# Antibody mutations at a site on an HxlR family regulator

The site on this target, a DNA-binding HxlR family transcriptional regulator from Bacteroidota, poses a mixed chemical problem. Nonpolar helical surface lies among polar loops and charges of both signs, so a binder must cover hydrophobic side chains without stranding buried polar groups. The binder here is an antibody Fv. All structures and outcomes are computed rather than measured, with each effect inferred by comparing predicted interfaces.

Target sequence: MKKENSTNSINSQYLLNTCDFNYVLQLISGRWKSQIIFSIAHGNNRFSLIKNDLENISDQVLGRQLKMLEKEGIIERAEISETIPKGIKYTFTQKADSLIPLLRQLCYWGGQNRLTE

Starting design: VH: EVQLVESGAEVKKPGSSVKVSCKASGGTFIDSTLSWVRQAPGQGLEWMGRIMLFFFDTRYAQKFQGRVTITADESTSTAYMELSSLRSEDTAVYYCARLPNYGDDDGKDYWGQGTTVTVSS VL: QSALTQPASVSGSLGQSVTISCTGTSSLNLDRLLVSWYQQHPGKAPNLMIYDSKRASGVSNRFSGSKSGNTASLTISGLQAEDEADYYCSSRGAKNRVVFGGGTKLTVL

Predicted starting complex, target first:
Amino acid sequence: MKKENSTNSINSQYLLNTCDFNYVLQLISGRWKSQIIFSIAHGNNRFSLIKNDLENISDQVLGRQLKMLEKEGIIERAEISETIPKGIKYTFTQKADSLIPLLRQLCYWGGQNRLTE
Amino acid sequence: EVQLVESGAEVKKPGSSVKVSCKASGGTFIDSTLSWVRQAPGQGLEWMGRIMLFFFDTRYAQKFQGRVTITADESTSTAYMELSSLRSEDTAVYYCARLPNYGDDDGKDYWGQGTTVTVSS
Amino acid sequence: QSALTQPASVSGSLGQSVTISCTGTSSLNLDRLLVSWYQQHPGKAPNLMIYDSKRASGVSNRFSGSKSGNTASLTISGLQAEDEADYYCSSRGAKNRVVFGGGTKLTVL
């Protein structure tokens, strides 16, 4: 019998169901998601630009992370009609447009409150 | 419509520092990424670094790492570039610039008028 | 030394076409990178002409950009006197640090 409810799966589902802030944390958590979001917010809207910005991420990992962000409704893909071959750019969705300023406020708070050595 | 206005020309001695300002108007300051590009007399363009104002994230060219500091003041819509330990080869025109976003349909760049910094004894 | 190599000068006669090359070096391979081209007249700030093979806003269709492997090219057709300027290619290296080529002076004969 396949184990369908690992401890990590049950904990993730619990967090999603109990607090809207935890939903936001799940959206941006992980090794790469927040870094990719920040890179796109910085204007790195092409795969090669995001990859160069993050350094040491593989094409396979970046591709998978971008698909996850797209599935969560954070980014969308668009064709760039004037390039040959047609390029792909990644832009924030309307859903994400209201999130990005909040993330900036968190970064500002972090900058004001981080402990320095 | 973005405009970038830089501070006036400076004459400095070797070993000192210079701080060049770039006041932005038109458009939203916080949504900008501002670069600093210098050009020595008769020479090419040299990118020094940039600040992404939305997250206050900075990145510098390796050549200038440790000597350049780029900062910004949102309340005055002004960015700053400070170059320390000046040498005669730092004599150049210093531009602030908004370089293009490659996916941008507008295809526009914006440059300050340039600030001449002369380093001489 | 720039990581992007351009010829120091090129020349052409009025009405001719010229091509300015920009080749990556060992520290910067253009094959999968985006390239921009800037024009600079004496005493003025640079002005964007081409970005990722597209013309910048307001740029004449006499200007076109292309890339093959590690070499990008700016082609200017129907040369006019005002095209006499310095031309720089640009791309992004590690951590998206911007790199400019050494520049090419175009002389219109």

Numbering is sequential along each chain and follows no antibody scheme. Antibody residues are marked heavy-chain or light-chain, and unmarked residues belong to the target.

At the start, heavy-chain CDR2 rests against F38, A41, H42, I100, R104 and C107, while light-chain CDR3 meets N44, L49, N52, D53 and E55. Each new design is made from, and compared with, the working design, meaning the best one so far.

Design 1. The mutation is L to P at light-chain position 34, in CDR1, where leucine lies against R46 and L49. Of the starting design and this variant, the better predicted binder is the variant, which becomes the working design. Proline keeps only the L49 contact, and packing is also lost between light-chain K54 and E82 and between light-chain N96 and L49. The contacts do not explain the gain, though proline may stiffen the loop in a useful shape.

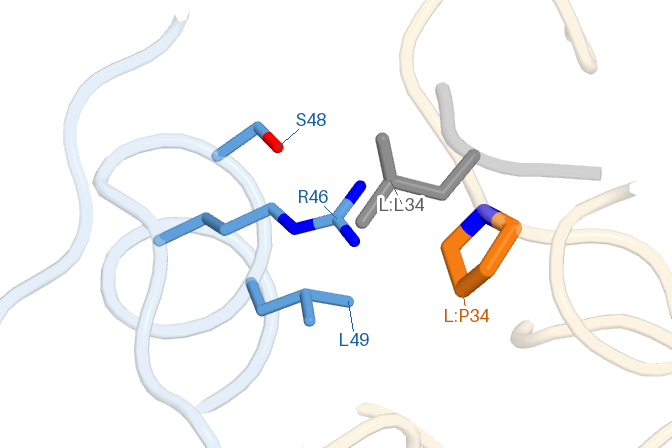
Light-chain L (gray) to P (orange) at position 34, with target R46, S48 and L49 in blue. The close-ups each come from a single predicted structure, whose polar contacts are dashed; the discussion ignores those that don't recur across predictions.

Design 2. Y to F at heavy-chain position 102 removes the hydroxyl from a CDR3 tyrosine that grazes N45, R46 and L49. Predicted binding afterwards is about the same, and the working design stands. Phenylalanine hydrogen-bonds to N45 through its backbone, and the hydroxyl appears to contribute little.

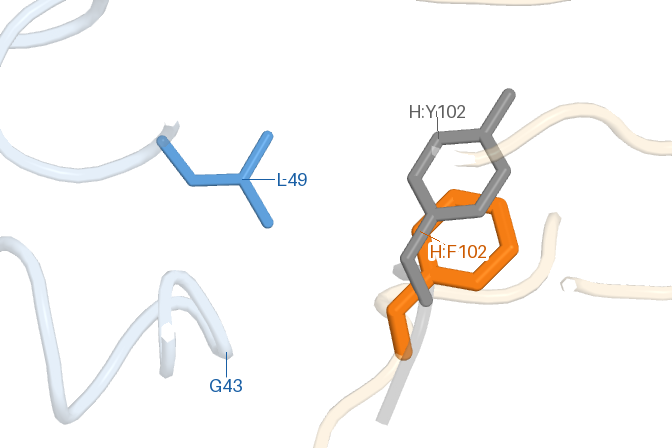
Heavy-chain Y to F at position 102, with target G43 and L49.

Design 3. Y to W at heavy-chain position 102 enlarges the same loosely engaged ring. Interaction with the target is expected to be essentially unaffected, so tyrosine stays. Tryptophan lies against R46 and L49 and makes a backbone hydrogen bond to N45, which suggests that extra aromatic contact here is worth little.

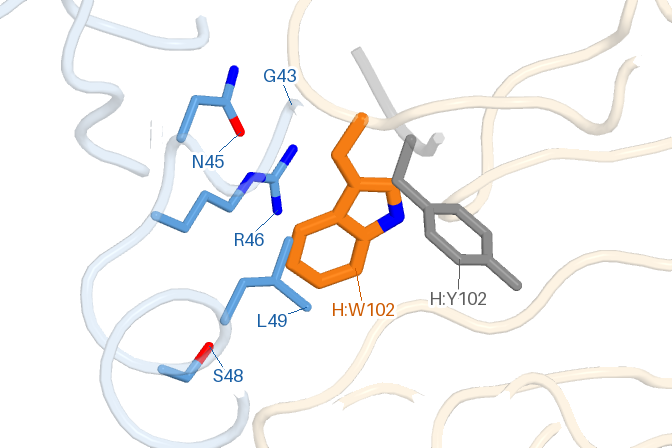
Heavy-chain Y to W at position 102, with target residues including N45, R46 and L49.

Design 4. F to V at heavy-chain position 54 shrinks a CDR2 residue that contacts I100 and R104 and hydrogen-bonds to R104 through its backbone. Predicted affinity stays roughly put, and the mutation is not kept. Valine retains the hydrogen bond but leans on H42. Heavy-chain L53 gains a backbone hydrogen bond to R104 and heavy-chain F56 settles against that arginine, so the neighbours may compensate for the missing ring.

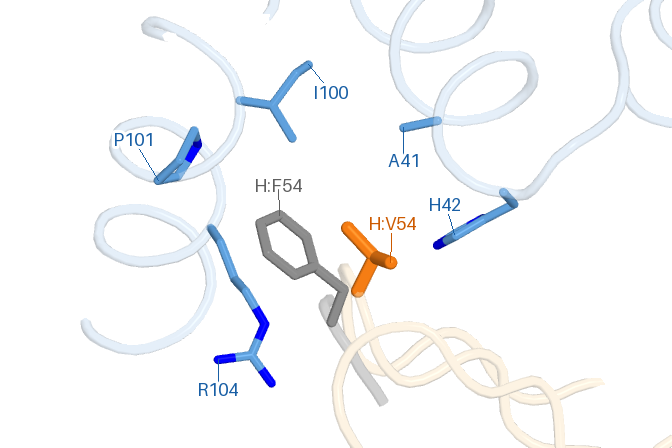
Heavy-chain F to V at position 54, with target residues including H42, I100 and R104.

Design 5. T to L at heavy-chain position 33 replaces a CDR1 threonine that sits against H42. Neither the variant nor the working design is clearly the better predicted binder, so threonine remains. Leucine only skims H42, a loss perhaps offset by new hydrogen bonds from heavy-chain D57 to H42 and from the heavy-chain Y102 backbone to N45.

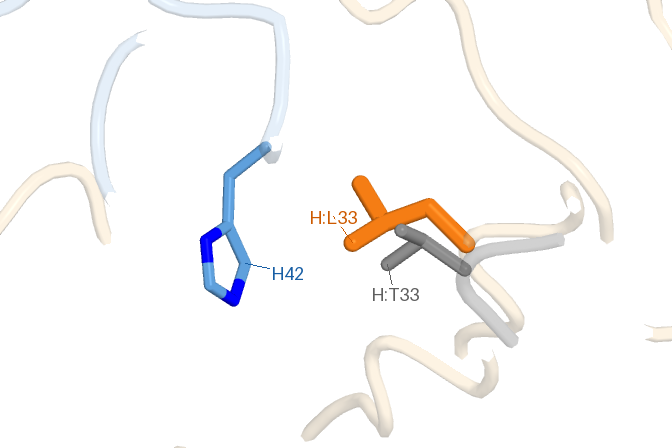
Heavy-chain T to L at position 33, beside target H42.

Design 6. N to Y at heavy-chain position 101 alters a CDR3 residue in faint contact with H42 and G43. Modelled binding is much the same, and the working design is unchanged. Tyrosine is just as loosely engaged, apparently finding no surface for its ring.

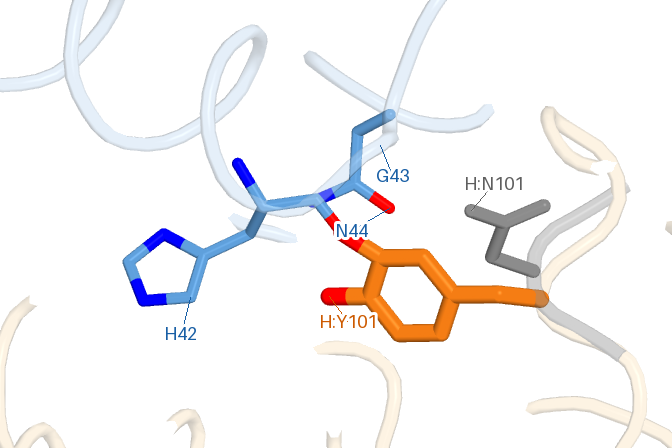
Heavy-chain N to Y at position 101, with target H42, G43 and N44.

Design 7. G to D at light-chain position 93 adds a charged side chain where the CDR3 backbone hydrogen-bonds to N52. Interaction is predicted to be strongly disfavoured, and glycine is retained. The variant cannot be placed reliably on the target, so no contacts explain the result. Aspartate may crowd the loop or prevent a backbone shape that glycine allows.

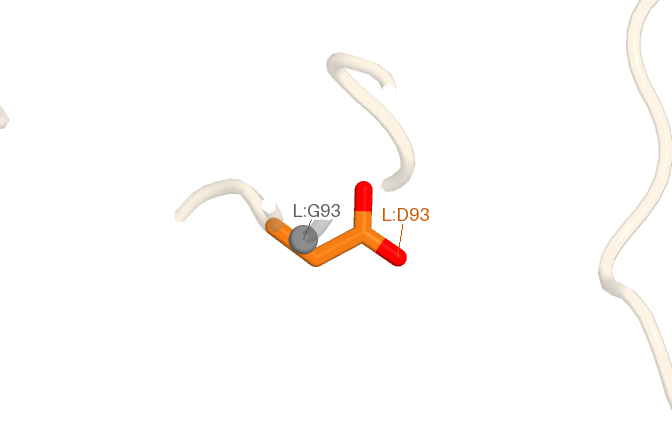
Light-chain G to D at position 93, with no target residue near enough to draw.

Design 8. K to R at light-chain position 95 changes a CDR3 residue that lies along E55 and shares a backbone-to-backbone hydrogen bond with N52. Affinity is expected to increase, and arginine enters the working design. It keeps both contacts, hydrogen-bonds to the D53 backbone and forms a salt bridge with E55. Lysine also makes that bridge in the starting design, so the likelier advantage is the additional hydrogen bond offered by the broad guanidinium group.

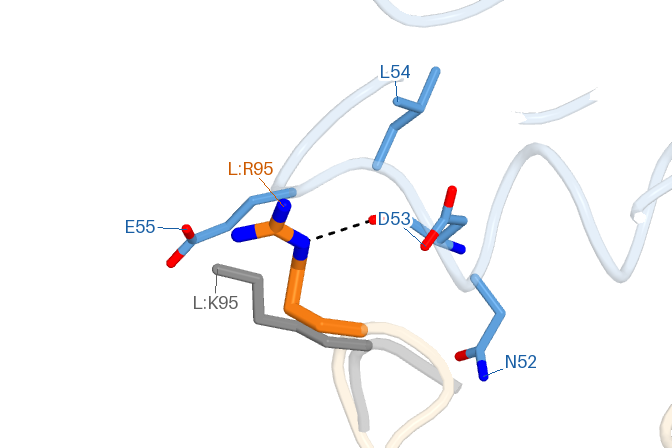
Light-chain K to R at position 95, with target N52, D53, L54 and E55.

Design 9. F to Q at heavy-chain position 56 replaces a CDR2 ring that brushes R104 and Y108. Neither design is predicted to bind appreciably better, and phenylalanine stays. Glutamine makes no lasting target contact, while heavy-chain M52 gains contact with A41. The ring seems to add little at this stage.

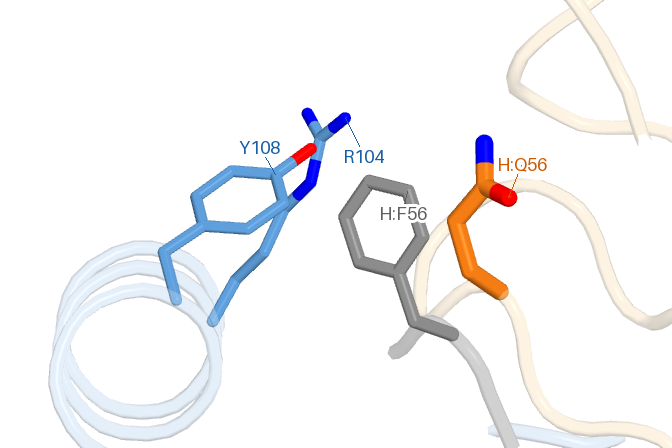
Heavy-chain F to Q at position 56, with target R104 and Y108.

Design 10. N to D at light-chain position 96 changes a CDR3 residue that hydrogen-bonds to N44, N52 and the L49 backbone and rests against N52 and D53. Computed binding is weaker, and the mutation is dropped. Aspartate loses those hydrogen bonds and puts its negative charge beside that of D53. The bonds from light-chain G93 to N52 and from light-chain R95 to the D53 backbone also disappear. Repulsion and loss of the amide donor probably unsettle the loop's polar network.

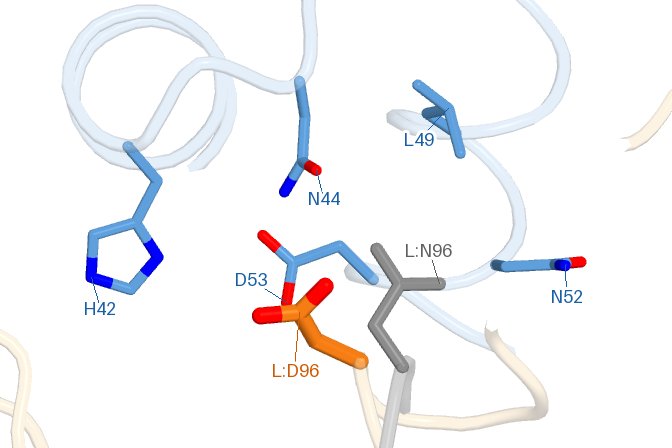
Light-chain N to D at position 96, with target residues including N44, L49, N52 and D53.

Design 11. M to F at heavy-chain position 52 replaces a CDR2 methionine lying against H42. Interaction is predicted to be favoured, and phenylalanine is carried forward. The ring covers both A41 and H42, and its flat, rigid face plausibly fits this helical surface better than a flexible chain does.

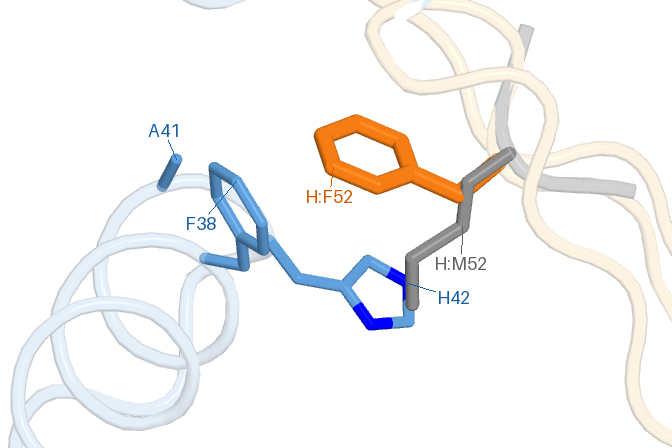
Heavy-chain M to F at position 52, with target F38, A41 and H42.

Design 12. F to S at heavy-chain position 52 exchanges that ring over A41 and H42 for a small polar group. Affinity is expected to decrease, so phenylalanine remains. Serine hardly reaches H42. Heavy-chain F55 gains contact with H42 but loses L103, and heavy-chain D57 hydrogen-bonds to H42. These adjustments apparently cannot replace the lost nonpolar bulk.

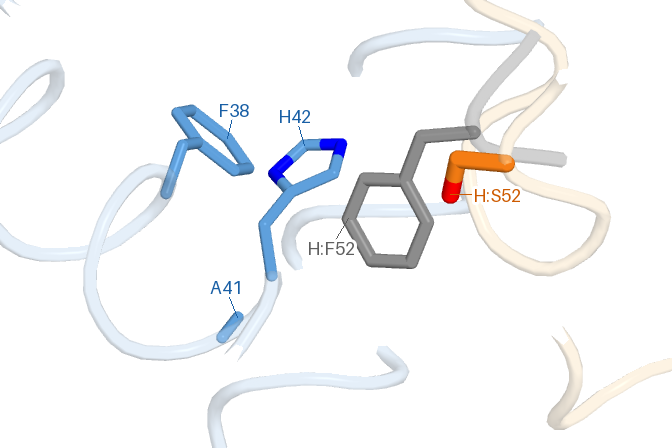
Heavy-chain F to S at position 52, with target F38, A41 and H42.

Design 13. The heavy-chain mutations are F to L at position 54, Y to N at position 102 and G to P at position 103, joined by R to G at light-chain position 32. The phenylalanine contacts I100 and R104, the tyrosine and glycine graze the loop around G43 and N45, and the arginine backbone hydrogen-bonds to S48. The better predicted binder is the variant, and all four mutations enter the working design. Heavy-chain L54 keeps the I100 contact and the backbone bond to R104, and light-chain G32 keeps the bond to S48. Heavy-chain N102 fits against G43 and N45 and hydrogen-bonds to the G43 backbone, while heavy-chain P103 meets R46. Nearby, heavy-chain N101 bonds to the H42 backbone, and heavy-chain D104 bonds to N45 and replaces light-chain D52 as the salt-bridge partner of R46. Closer seating of heavy-chain CDR3 may explain the gain, but no single mutation can be credited.

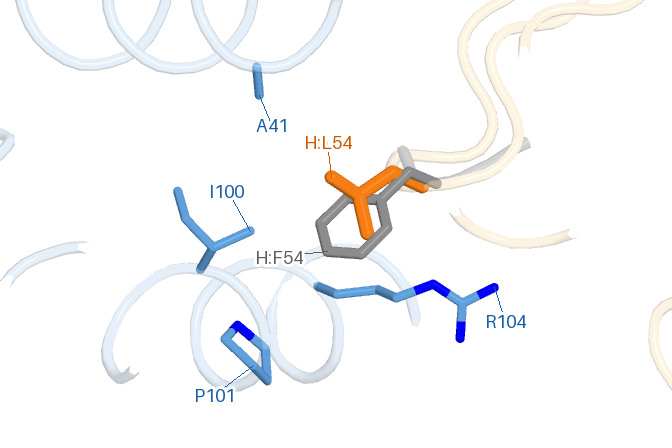
Heavy-chain F to L at position 54, with target A41, I100, P101 and R104.

Design 14. This design combines heavy-chain T to I at position 33, F to N at position 56 and N to T at position 101 with light-chain R to G at position 95. The outgoing threonine and asparagine hydrogen-bond to H42, the phenylalanine now rests on R104 and Y108, and the arginine engages N52, D53 and E55. Predicted binding is weaker, and none of the mutations is kept. Heavy-chain I33 and T101 lack the bonds to H42, heavy-chain N56 has no stable partner, and light-chain G95 retains only the backbone bond to N52. Heavy-chain R50 also leaves H42, although heavy-chain D57 engages it and heavy-chain R59 bonds to the D53 backbone. The losses probably outweigh these gains, but their shares cannot be separated.

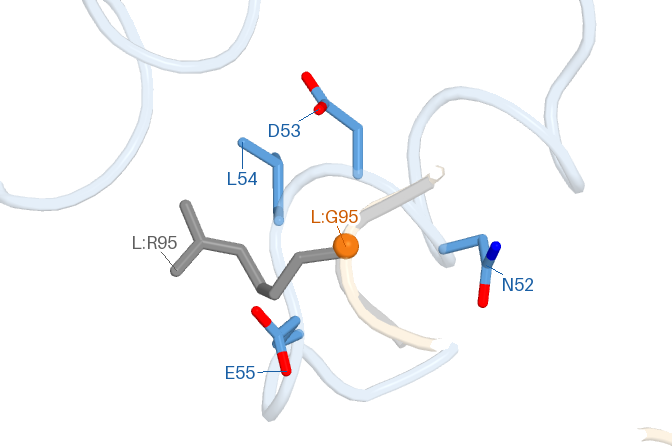
Light-chain R to G at position 95, with target N52, D53, L54 and E55.

Design 15. L to I at heavy-chain position 53 moves the branch point of a CDR2 side chain that scarcely meets R104. Modelled interaction is largely unaffected, and leucine stays. Isoleucine hydrogen-bonds to R104 through its backbone, so the choice between these side chains seems unimportant.

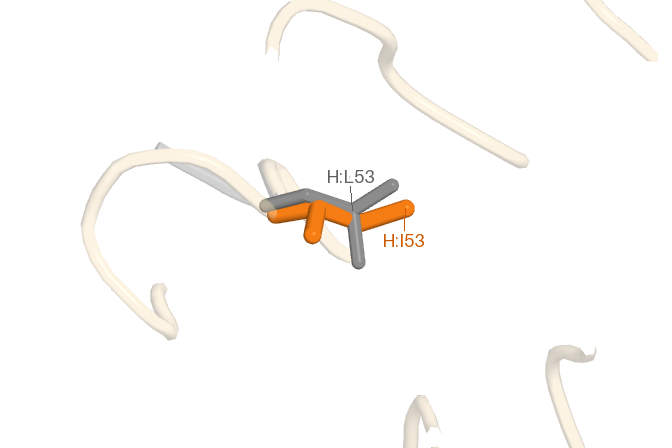
Heavy-chain L to I at position 53, with no target residue within drawing range.

Design 16. Heavy-chain I to S at position 30, F to R at position 56 and N to Y at position 102 accompany light-chain R to K at position 95. Beforehand, the isoleucine contacts R104, the phenylalanine R104 and Y108, the asparagine G43 and N45, and the arginine N52, D53 and E55. Affinity is predicted to fall sharply, and the working design stands. Heavy-chain S30 trades packing for a backbone bond to R104, and heavy-chain R56 finds no steady contact. Heavy-chain Y102 loses the bond to G43, and light-chain K95 loses the bond to D53 while still pairing with E55. The R46 salt bridge returns from heavy-chain D104 to light-chain D52. Despite new contacts from heavy-chain R59 to D53 and heavy-chain P103 to N45, several regions appear to loosen together, and no one mutation can be blamed.

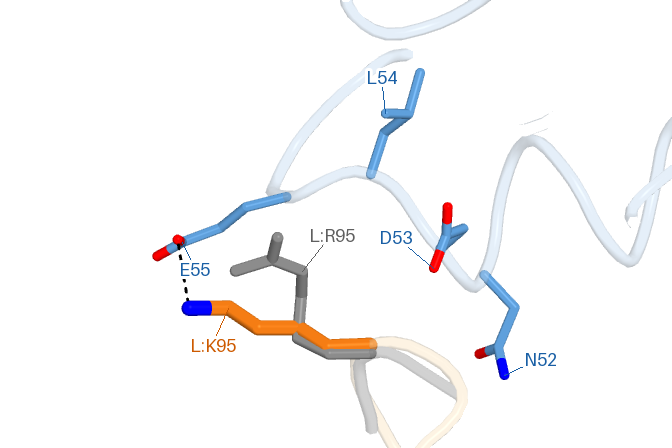
Light-chain R to K at position 95, with target N52, D53, L54 and E55.

The best design overall is design 13, which has a confidently modelled interface and is predicted to bind far better than the start. It carries heavy-chain F52, L54, N102 and P103 and light-chain G32, P34 and R95.

Final design: VH: EVQLVESGAEVKKPGSSVKVSCKASGGTFIDSTLSWVRQAPGQGLEWMGRIFLLFFDTRYAQKFQGRVTITADESTSTAYMELSSLRSEDTAVYYCARLPNNPDDDGKDYWGQGTTVTVSS VL: QSALTQPASVSGSLGQSVTISCTGTSSLNLDGLPVSWYQQHPGKAPNLMIYDSKRASGVSNRFSGSKSGNTASLTISGLQAEDEADYYCSSRGARNRVVFGGGTKLTVL

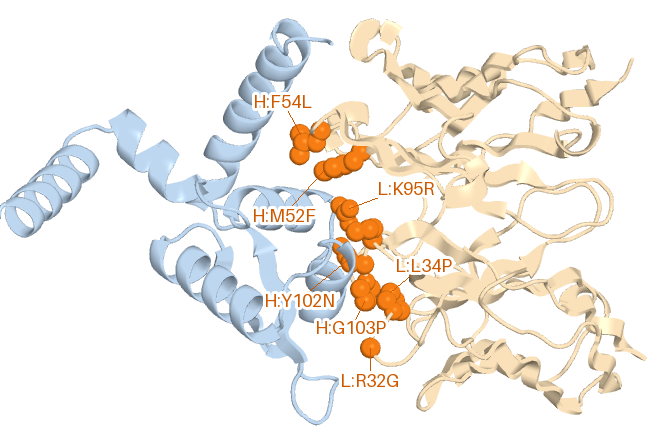
The final complex, with the target pale blue, the antibody pale orange and side chains that differ from the start as orange spheres.

Against the target's helices, the predictions favour nonpolar side chains in heavy-chain CDR2. These include phenylalanine at position 52 over A41 and H42, and the unmutated heavy-chain F55, which reaches F38, A41, I100, L103, R104 and C107. Against the loop from G43 to R46, they favour a closely seated heavy-chain CDR3, with asparagine and proline at positions 102 and 103, supported only as part of a combined change, and aspartate at position 104 pairing with R46 and K89. Along L49 to E55, they favour light-chain proline at position 34, glycine at 93, arginine at 95 and a neutral amide at 96.

The predictions argue against aspartate at light-chain position 93 or 96, serine at heavy-chain position 52, and removing several packing and hydrogen-bonding side chains at once. Larger aromatic side chains at heavy-chain positions 101 and 102 bring no predicted benefit.